The surface that the binder covered ran along a helix of the target and across a neighbouring strand, mixing hydrophobic side chains with charged ones. The target was a type II toxin-antitoxin system MqsA family antitoxin from a Chloroflexota bacterium, and the binder was a nanobody, numbered sequentially along its chain. All structures and outcomes described here were computed, and none was measured.

Target sequence: MDTQEEKMMSCSFCGGELEERLVQHEYRWEGKLFVFEDIPARVCRQCGEKYFDAKVVKAMERAVLCQLKPKRILQVPLFSYSEVAVA

Starting nanobody: QVQLQESGGGLVQAGGSLRLSCAASGSISGIYFTGWYRQAPGKEREFVAGIFDDGGLVYADSVKGRFTISRDNDTVYLQMNSLKPEDTAVYYCAALDRSRGSFGTAYFYWGQGTQVTVSS

In silico complex, binder last:
Amino acid sequence: MDTQEEKMMSCSFCGGELEERLVQHEYRWEGKLFVFEDIPARVCRQCGEKYFDAKVVKAMERAVLCQLKPKRILQVPLFSYSEVAVA
Amino acid sequence: QVQLQESGGGLVQAGGSLRLSCAASGSISGIYFTGWYRQAPGKEREFVAGIFDDGGLVYADSVKGRFTISRDNDTVYLQMNSLKPEDTAVYYCAALDRSRGSFGTAYFYWGQGTQVTVSS
Repeated sequence: MDTQEEKMMSCSFCGGELEERLVQHEYRWEGKLFVFEDIPARVCRQCGEKYFDAKVVKAMERAVLCQLKPKRILQVPLFSYSEVAVA
Repeated sequence: QVQLQESGGGLVQAGGSLRLSCAASGSISGIYFTGWYRQAPGKEREFVAGIFDDGGLVYADSVKGRFTISRDNDTVYLQMNSLKPEDTAVYYCAALDRSRGSFGTAYFYWGQGTQVTVSS
């Protein structure tokens, strides 16, 4: 007999209310940056913390680890601190 | 921490077969992905085949139908059949260990590599 189903109720960081929506997420692996769009997440309305189901995380990791073909390649500015430091 | 030990590389004629092994030891209960990658001289390391903790298998297009990944306990195997000279590379085993907590950084471990050379 199933017990009561428990739904994620509040942000574990700040106690705020969670809402479901699609987000952009950045993932880093082996010195490379990967960007995912339209990722299902529960997002805290108060602090903005994002929560992903395990299957969603696994899908993103599969894309990175198994070198699936990306939609497109993004160009991202890179700075070193010595180039931007102020004396 | 996780240690990975590859074995089974060597020299083989085109059309031949080799079976690579990747034995994992240490704190292995958190491993949920193990994969084989290869790197030929002057090229970037590329994905070959992988196996997830739920048994899901993934193959690069270049090896589908010729290579088979499998797992027996703490050892992951790569059976390589119908080998071609272009399969010549150093083959690396790698494992992804997910730390507890959804927000932690995953740890990715590499073996030392084993040479596979396919002669014409």

Each variant was made from the best design so far, called the reference, and compared with it. Mutations were always in the binder.

D54S replaced a CDR2 aspartate that formed a salt bridge with target Lys58. Relative to the reference, the predicted interaction was weaker. The variant could not be placed reliably on the target, but losing the charge opposite the lysine was a plausible cause.

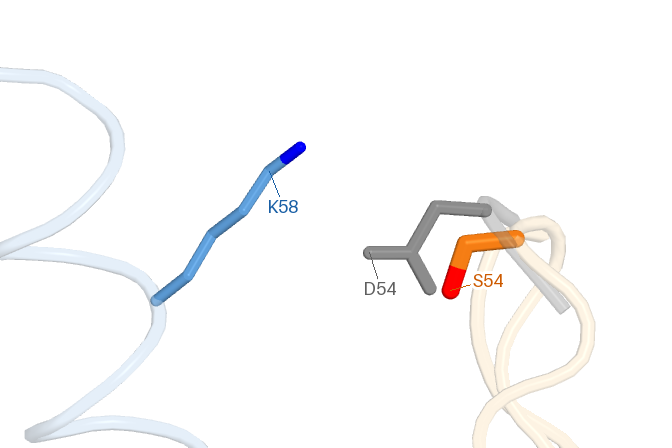
D54S beside target Lys58, with the old side chain gray, the new one orange and target residues blue. The close-ups each come from a single predicted structure, whose polar contacts are dashed; the text follows the consensus of the predictions, so the two can differ.

V58D/A106S changed a CDR2 valine resting on target Cys66 and a CDR3 alanine with no steady contact. Binding was expected to increase, and this variant became the reference. Binder Asp58 kept the cysteine contact and added a salt bridge to target Arg62, while Ser106 found no lasting partner. The new charge pair was the likelier explanation, although neither mutation was tested alone.

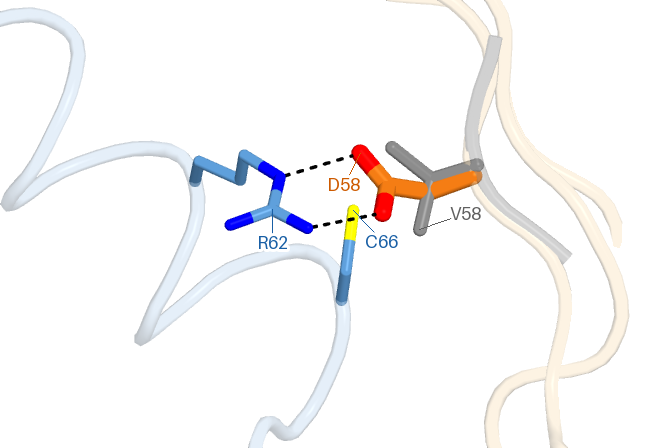
V58D with target Arg62 and Cys66.

F52L/D58S/R98V/G104M altered binder Phe52 and Asp58, both lying on target Arg62 and Cys66, along with Arg98, paired with target Glu61, and Gly104, which grazed target Arg28. With these mutations, the nanobody was predicted to bind far worse. Its Met104 reached target Tyr27, but its Leu52 lost Cys66, and the salt bridges from positions 58 and 98 disappeared. Those losses probably outweighed the added contact.

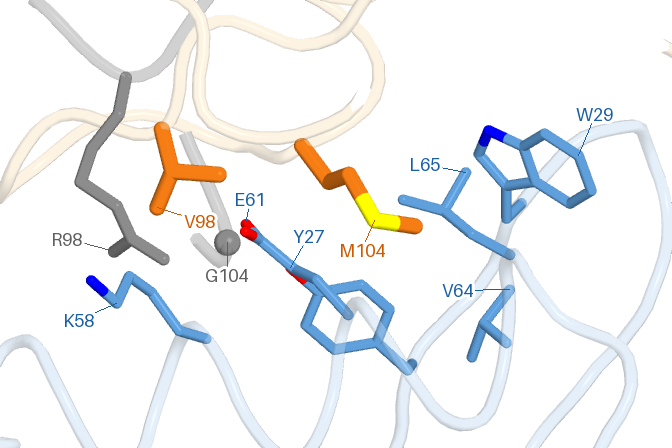
G104M and R98V near target Tyr27, Lys58 and Glu61, with the old binder laid onto the new pose.

F33M exchanged a CDR1 ring that covered target Leu65 and Cys66. The modelled consequence was weakened binding. Methionine only brushed the leucine, suggesting that a flexible chain covered this part of the helix less well than a flat ring.

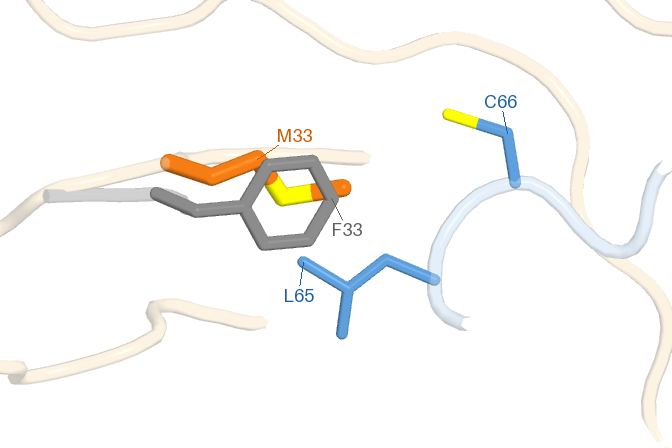
F33M with target Leu65 and Cys66.

F52Q/F108W replaced the binder's phenylalanine on target Arg62 and Cys66, and another in CDR3 that lay against target Trp29 and Leu65. Against the reference, the variant was predicted to lose heavily on binding. No dependable pose emerged. Either a polar amide on the helix or extra bulk at position 108 could have been responsible.

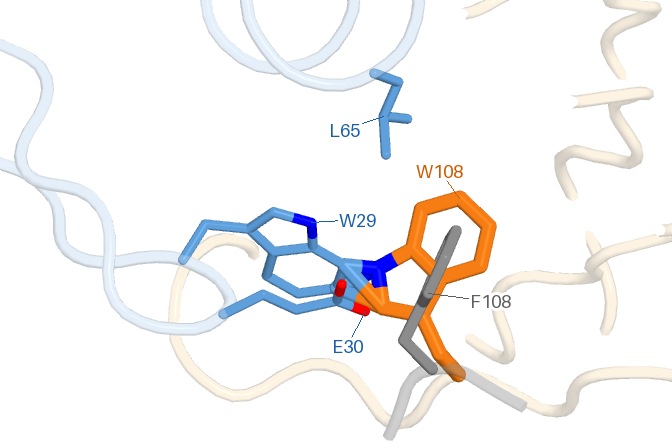
F108W with target Trp29, Glu30 and Leu65.

D54N/F103H/F108A changed binder Asp54, now only just reaching target Lys58; Phe103, against target Tyr27, Glu61 and Val64; and Phe108, against target Trp29 and Leu65. Per the model, affinity probably fell steeply. A charge and two hydrophobic rings had gone together, and with the pose uncertain their effects could not be separated.

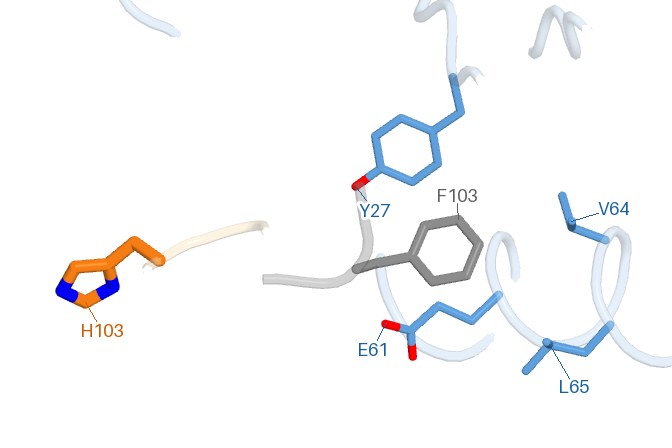
F103H near target Tyr27, Glu61 and Val64, with the variant laid onto the earlier design's pose.

F33D/F52S/D58E/F103Y altered three binder residues gathered around target Cys66, including the aspartate paired with target Arg62, plus the ring on target Tyr27, Glu61 and Val64. The computed interaction was far weaker than that of the reference. Again the binder had no convincing placement, perhaps because small polar groups had replaced two rings covering the helix.

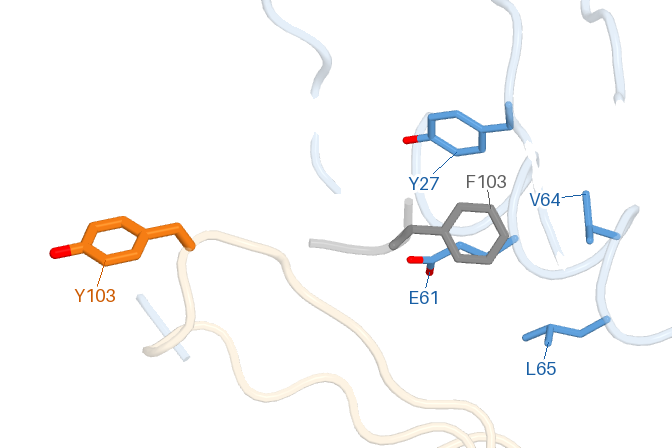
F103Y near target Tyr27, Glu61 and Val64, with the variant laid onto the earlier design's pose.

F33Y added a hydroxyl to the ring on target Leu65 and Cys66. Binding was expected to stay about level, and the reference was kept. Tyrosine held the leucine contact, though not the cysteine. Taken with F33M, this suggested that a ring against Leu65 was what mattered.

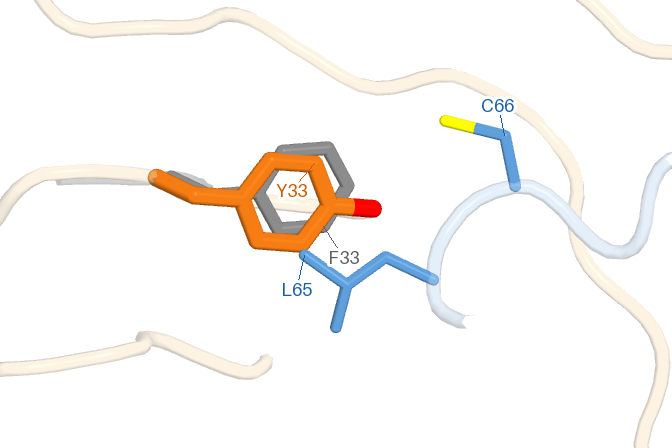
F33Y with target Leu65 and Cys66.

F108S removed the CDR3 ring lying against target Trp29 and Leu65. With this mutation, the nanobody was predicted to bind better, and it became the reference. Serine hydrogen-bonded to target Trp29 and Glu30, binder Leu96 came to rest on Trp29, and binder Phe103 shifted toward the target's Phe52. A small polar residue apparently suited this spot and let the loop settle differently.

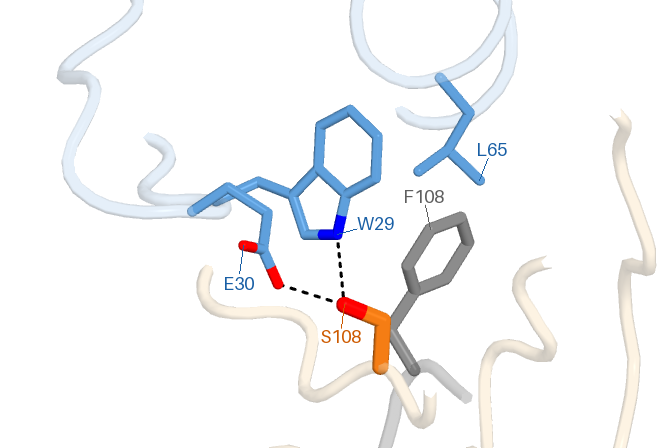
F108S with target Trp29, Glu30 and Leu65.

L96V/F103L/S106L changed three CDR3 residues. Leu96 touched target Trp29 and Leu65, and Phe103 touched target His25, Phe52, Val57 and Met60. Ser106 lay against target Tyr27 and Trp29, hydrogen-bonding to the tyrosine and to the backbone of Arg28. The predicted consequence was strengthened binding, and all three mutations were carried forward. Leu106 kept the backbone bond and spanned target Tyr27, Trp29, Glu61, Val64 and Leu65, while binder Val96 and Leu103 each gave up some contact. Filling the space between strand and helix seemed the likeliest source of the gain.

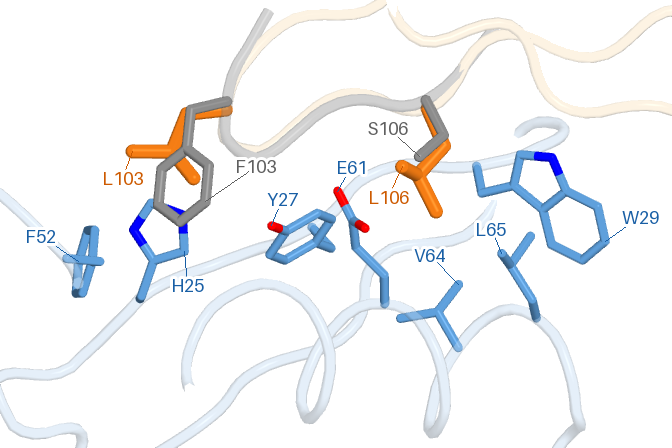
S106L and F103L among target His25, Tyr27, Trp29, Phe52, Val64 and Leu65.

Y32S/L103F/L106A/S108F replaced the CDR1 tyrosine hydrogen-bonded to target Glu61, the leucine on target His25, Phe52 and Val57, the leucine spanning strand and helix, and the serine bonded to target Trp29 and Glu30. The variant was predicted to lose to the reference by a wide margin. Binder Ser32 and Phe103 made no steady contacts, Ala106 scarcely reached target Trp29, and Phe108 packed without the serine's hydrogen bonds. Backbone pairing with target Arg28 also vanished, suggesting that CDR3 had lost its grip on the strand.

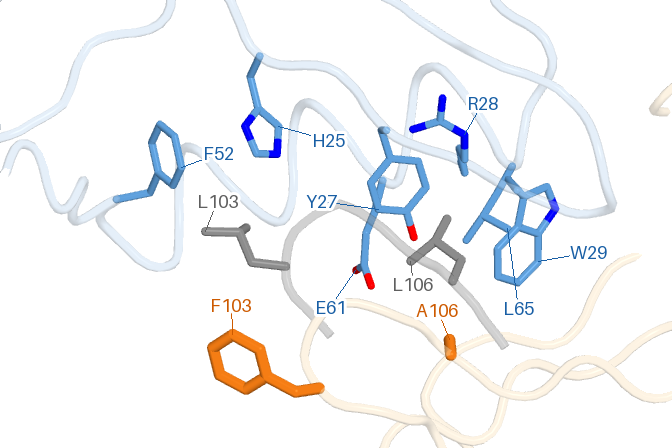
L106A and L103F near target His25, Tyr27, Arg28, Trp29 and Leu65.

G30S/Y32I/D97E/T105I altered the same tyrosine on target Glu61, a CDR3 threonine that skimmed target Tyr27 and Arg28, and two residues without steady contacts. Per the model, affinity probably rose, and the variant became the reference. None of the new side chains made more than a glancing contact, though binder Leu103 gained a backbone hydrogen bond to target His25 and packed against Tyr27. The contacts did not clearly explain the gain.

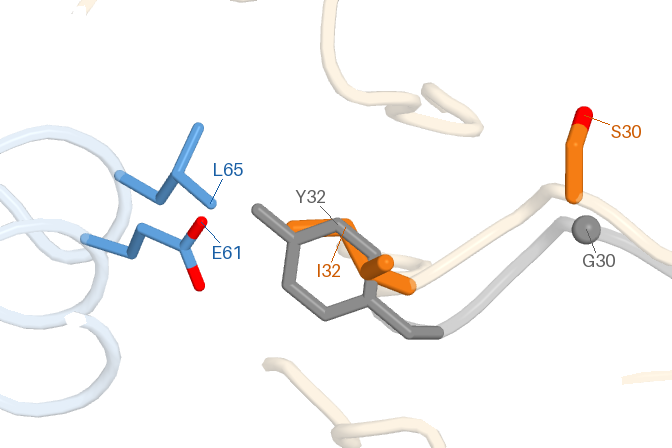
Y32I and G30S, shown with target Glu61 and Leu65.

R98S/L103V/G104A/L106V changed the arginine paired with target Glu61, the leucine on target Tyr27, Phe52 and Val57, and the glycine and leucine whose backbones bonded to target Arg28, the latter also touching Tyr27, Trp29 and Leu65. Relative to the reference, the predicted interaction was weaker. The salt bridge and the backbone bonds were lost, and both valines touched less of the target. Their shorter reach may have contributed.

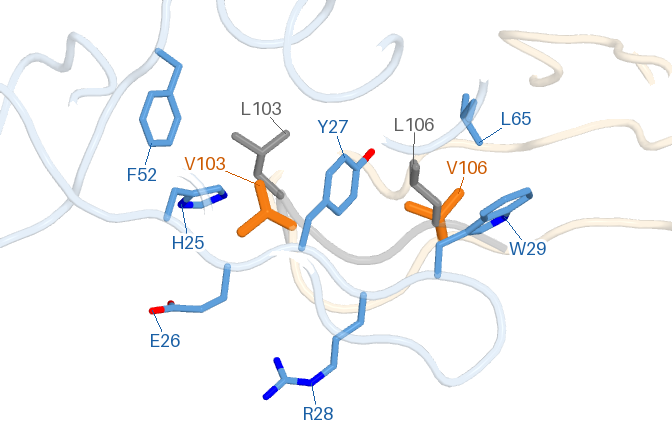
L103V and L106V near target His25, Tyr27, Trp29, Phe52 and Leu65.

G104W put a large ring on the glycine whose backbone paired with target Arg28. Binding was expected to remain about level, so the reference stood. Tryptophan kept that pairing and touched target His25, Tyr27, Ile39, Phe52 and Met60, but binder Leu103 lost its hold on His25, Tyr27 and Phe52. One residue seemed simply to have taken over its neighbour's site.

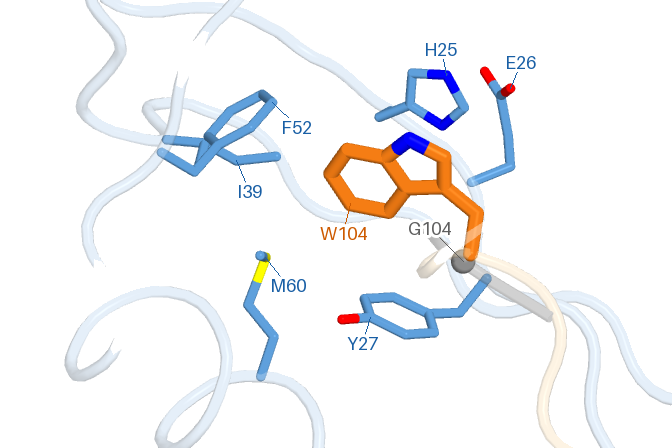
G104W among target His25, Tyr27, Ile39, Phe52 and Met60.

S108W replaced the serine hydrogen-bonded to target Trp29 and Glu30. With this mutation, the nanobody was predicted to bind far worse. The new ring bonded to Glu30 and touched target Leu65, but neither it nor binder Tyr37 held Trp29. Its bulk probably disturbed the fit around the target's tryptophan.

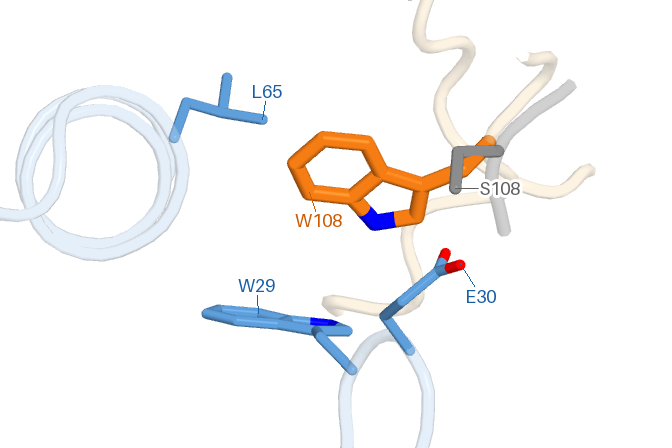
S108W with target Trp29, Glu30 and Leu65.

L57I/V96F/S108E changed a CDR2 leucine without steady contacts, the valine on target Leu65, and the same serine beside target Trp29 and Glu30. The modelled consequence was greatly weakened binding. Binder Ile57 stayed out of contact and Phe96 added a contact with Trp29, but Glu108 lacked the serine's hydrogen bonds and sat close to Glu30. Repulsion between the two glutamates was a plausible cause, though the larger ring may have shared in it.

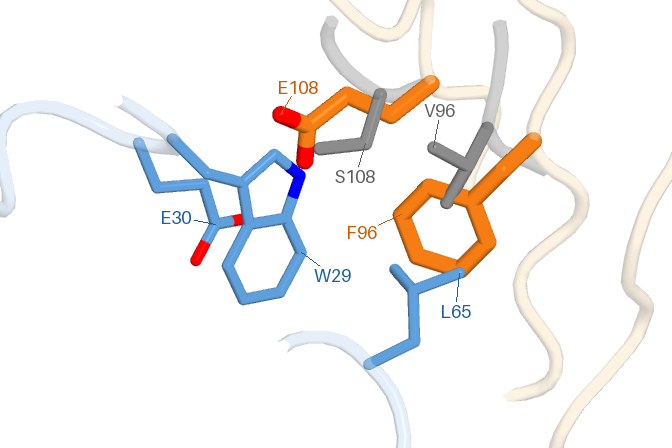
S108E and V96F with target Trp29, Glu30 and Leu65.

The best design overall carried G30S/Y32I/V58D/L96V/D97E/F103L/T105I/A106L/F108S. It was predicted to bind far better than the starting nanobody, with a confidently modelled interface.

Final nanobody: QVQLQESGGGLVQAGGSLRLSCAASGSISSIIFTGWYRQAPGKEREFVAGIFDDGGLDYADSVKGRFTISRDNDTVYLQMNSLKPEDTAVYYCAAVERSRGSLGILYSYWGQGTQVTVSS

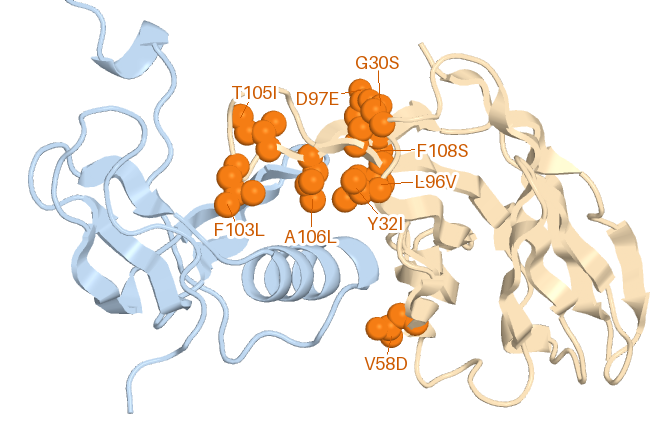
The final complex, with the target pale blue, the binder pale orange and side chains that differ from the start as orange spheres.

On the target's helix, the predictions favored an aromatic ring at binder position 33 against Leu65, and designs that kept the binder's Phe52 over Arg62 and Cys66. Complementary charges accompanied this packing: binder Asp53 and Asp54 at target Lys58, binder Asp58 at target Arg62, and binder Arg98 at target Glu61. Framework residues Tyr37, Arg45, Phe47 and Trp110 also held the target but were never varied.

Along the target's strand, the favored designs had leucines at binder positions 103 and 106, backbone pairing with target Arg28, and a small hydrogen-bonding serine at binder position 108. The predictions argued against bulk at 108, and extra bulk at 104 brought no benefit. On the less certain evidence of combined mutations, they also argued against shortening the leucines, replacing the helix-facing rings with polar groups, or placing an acid beside target Glu30.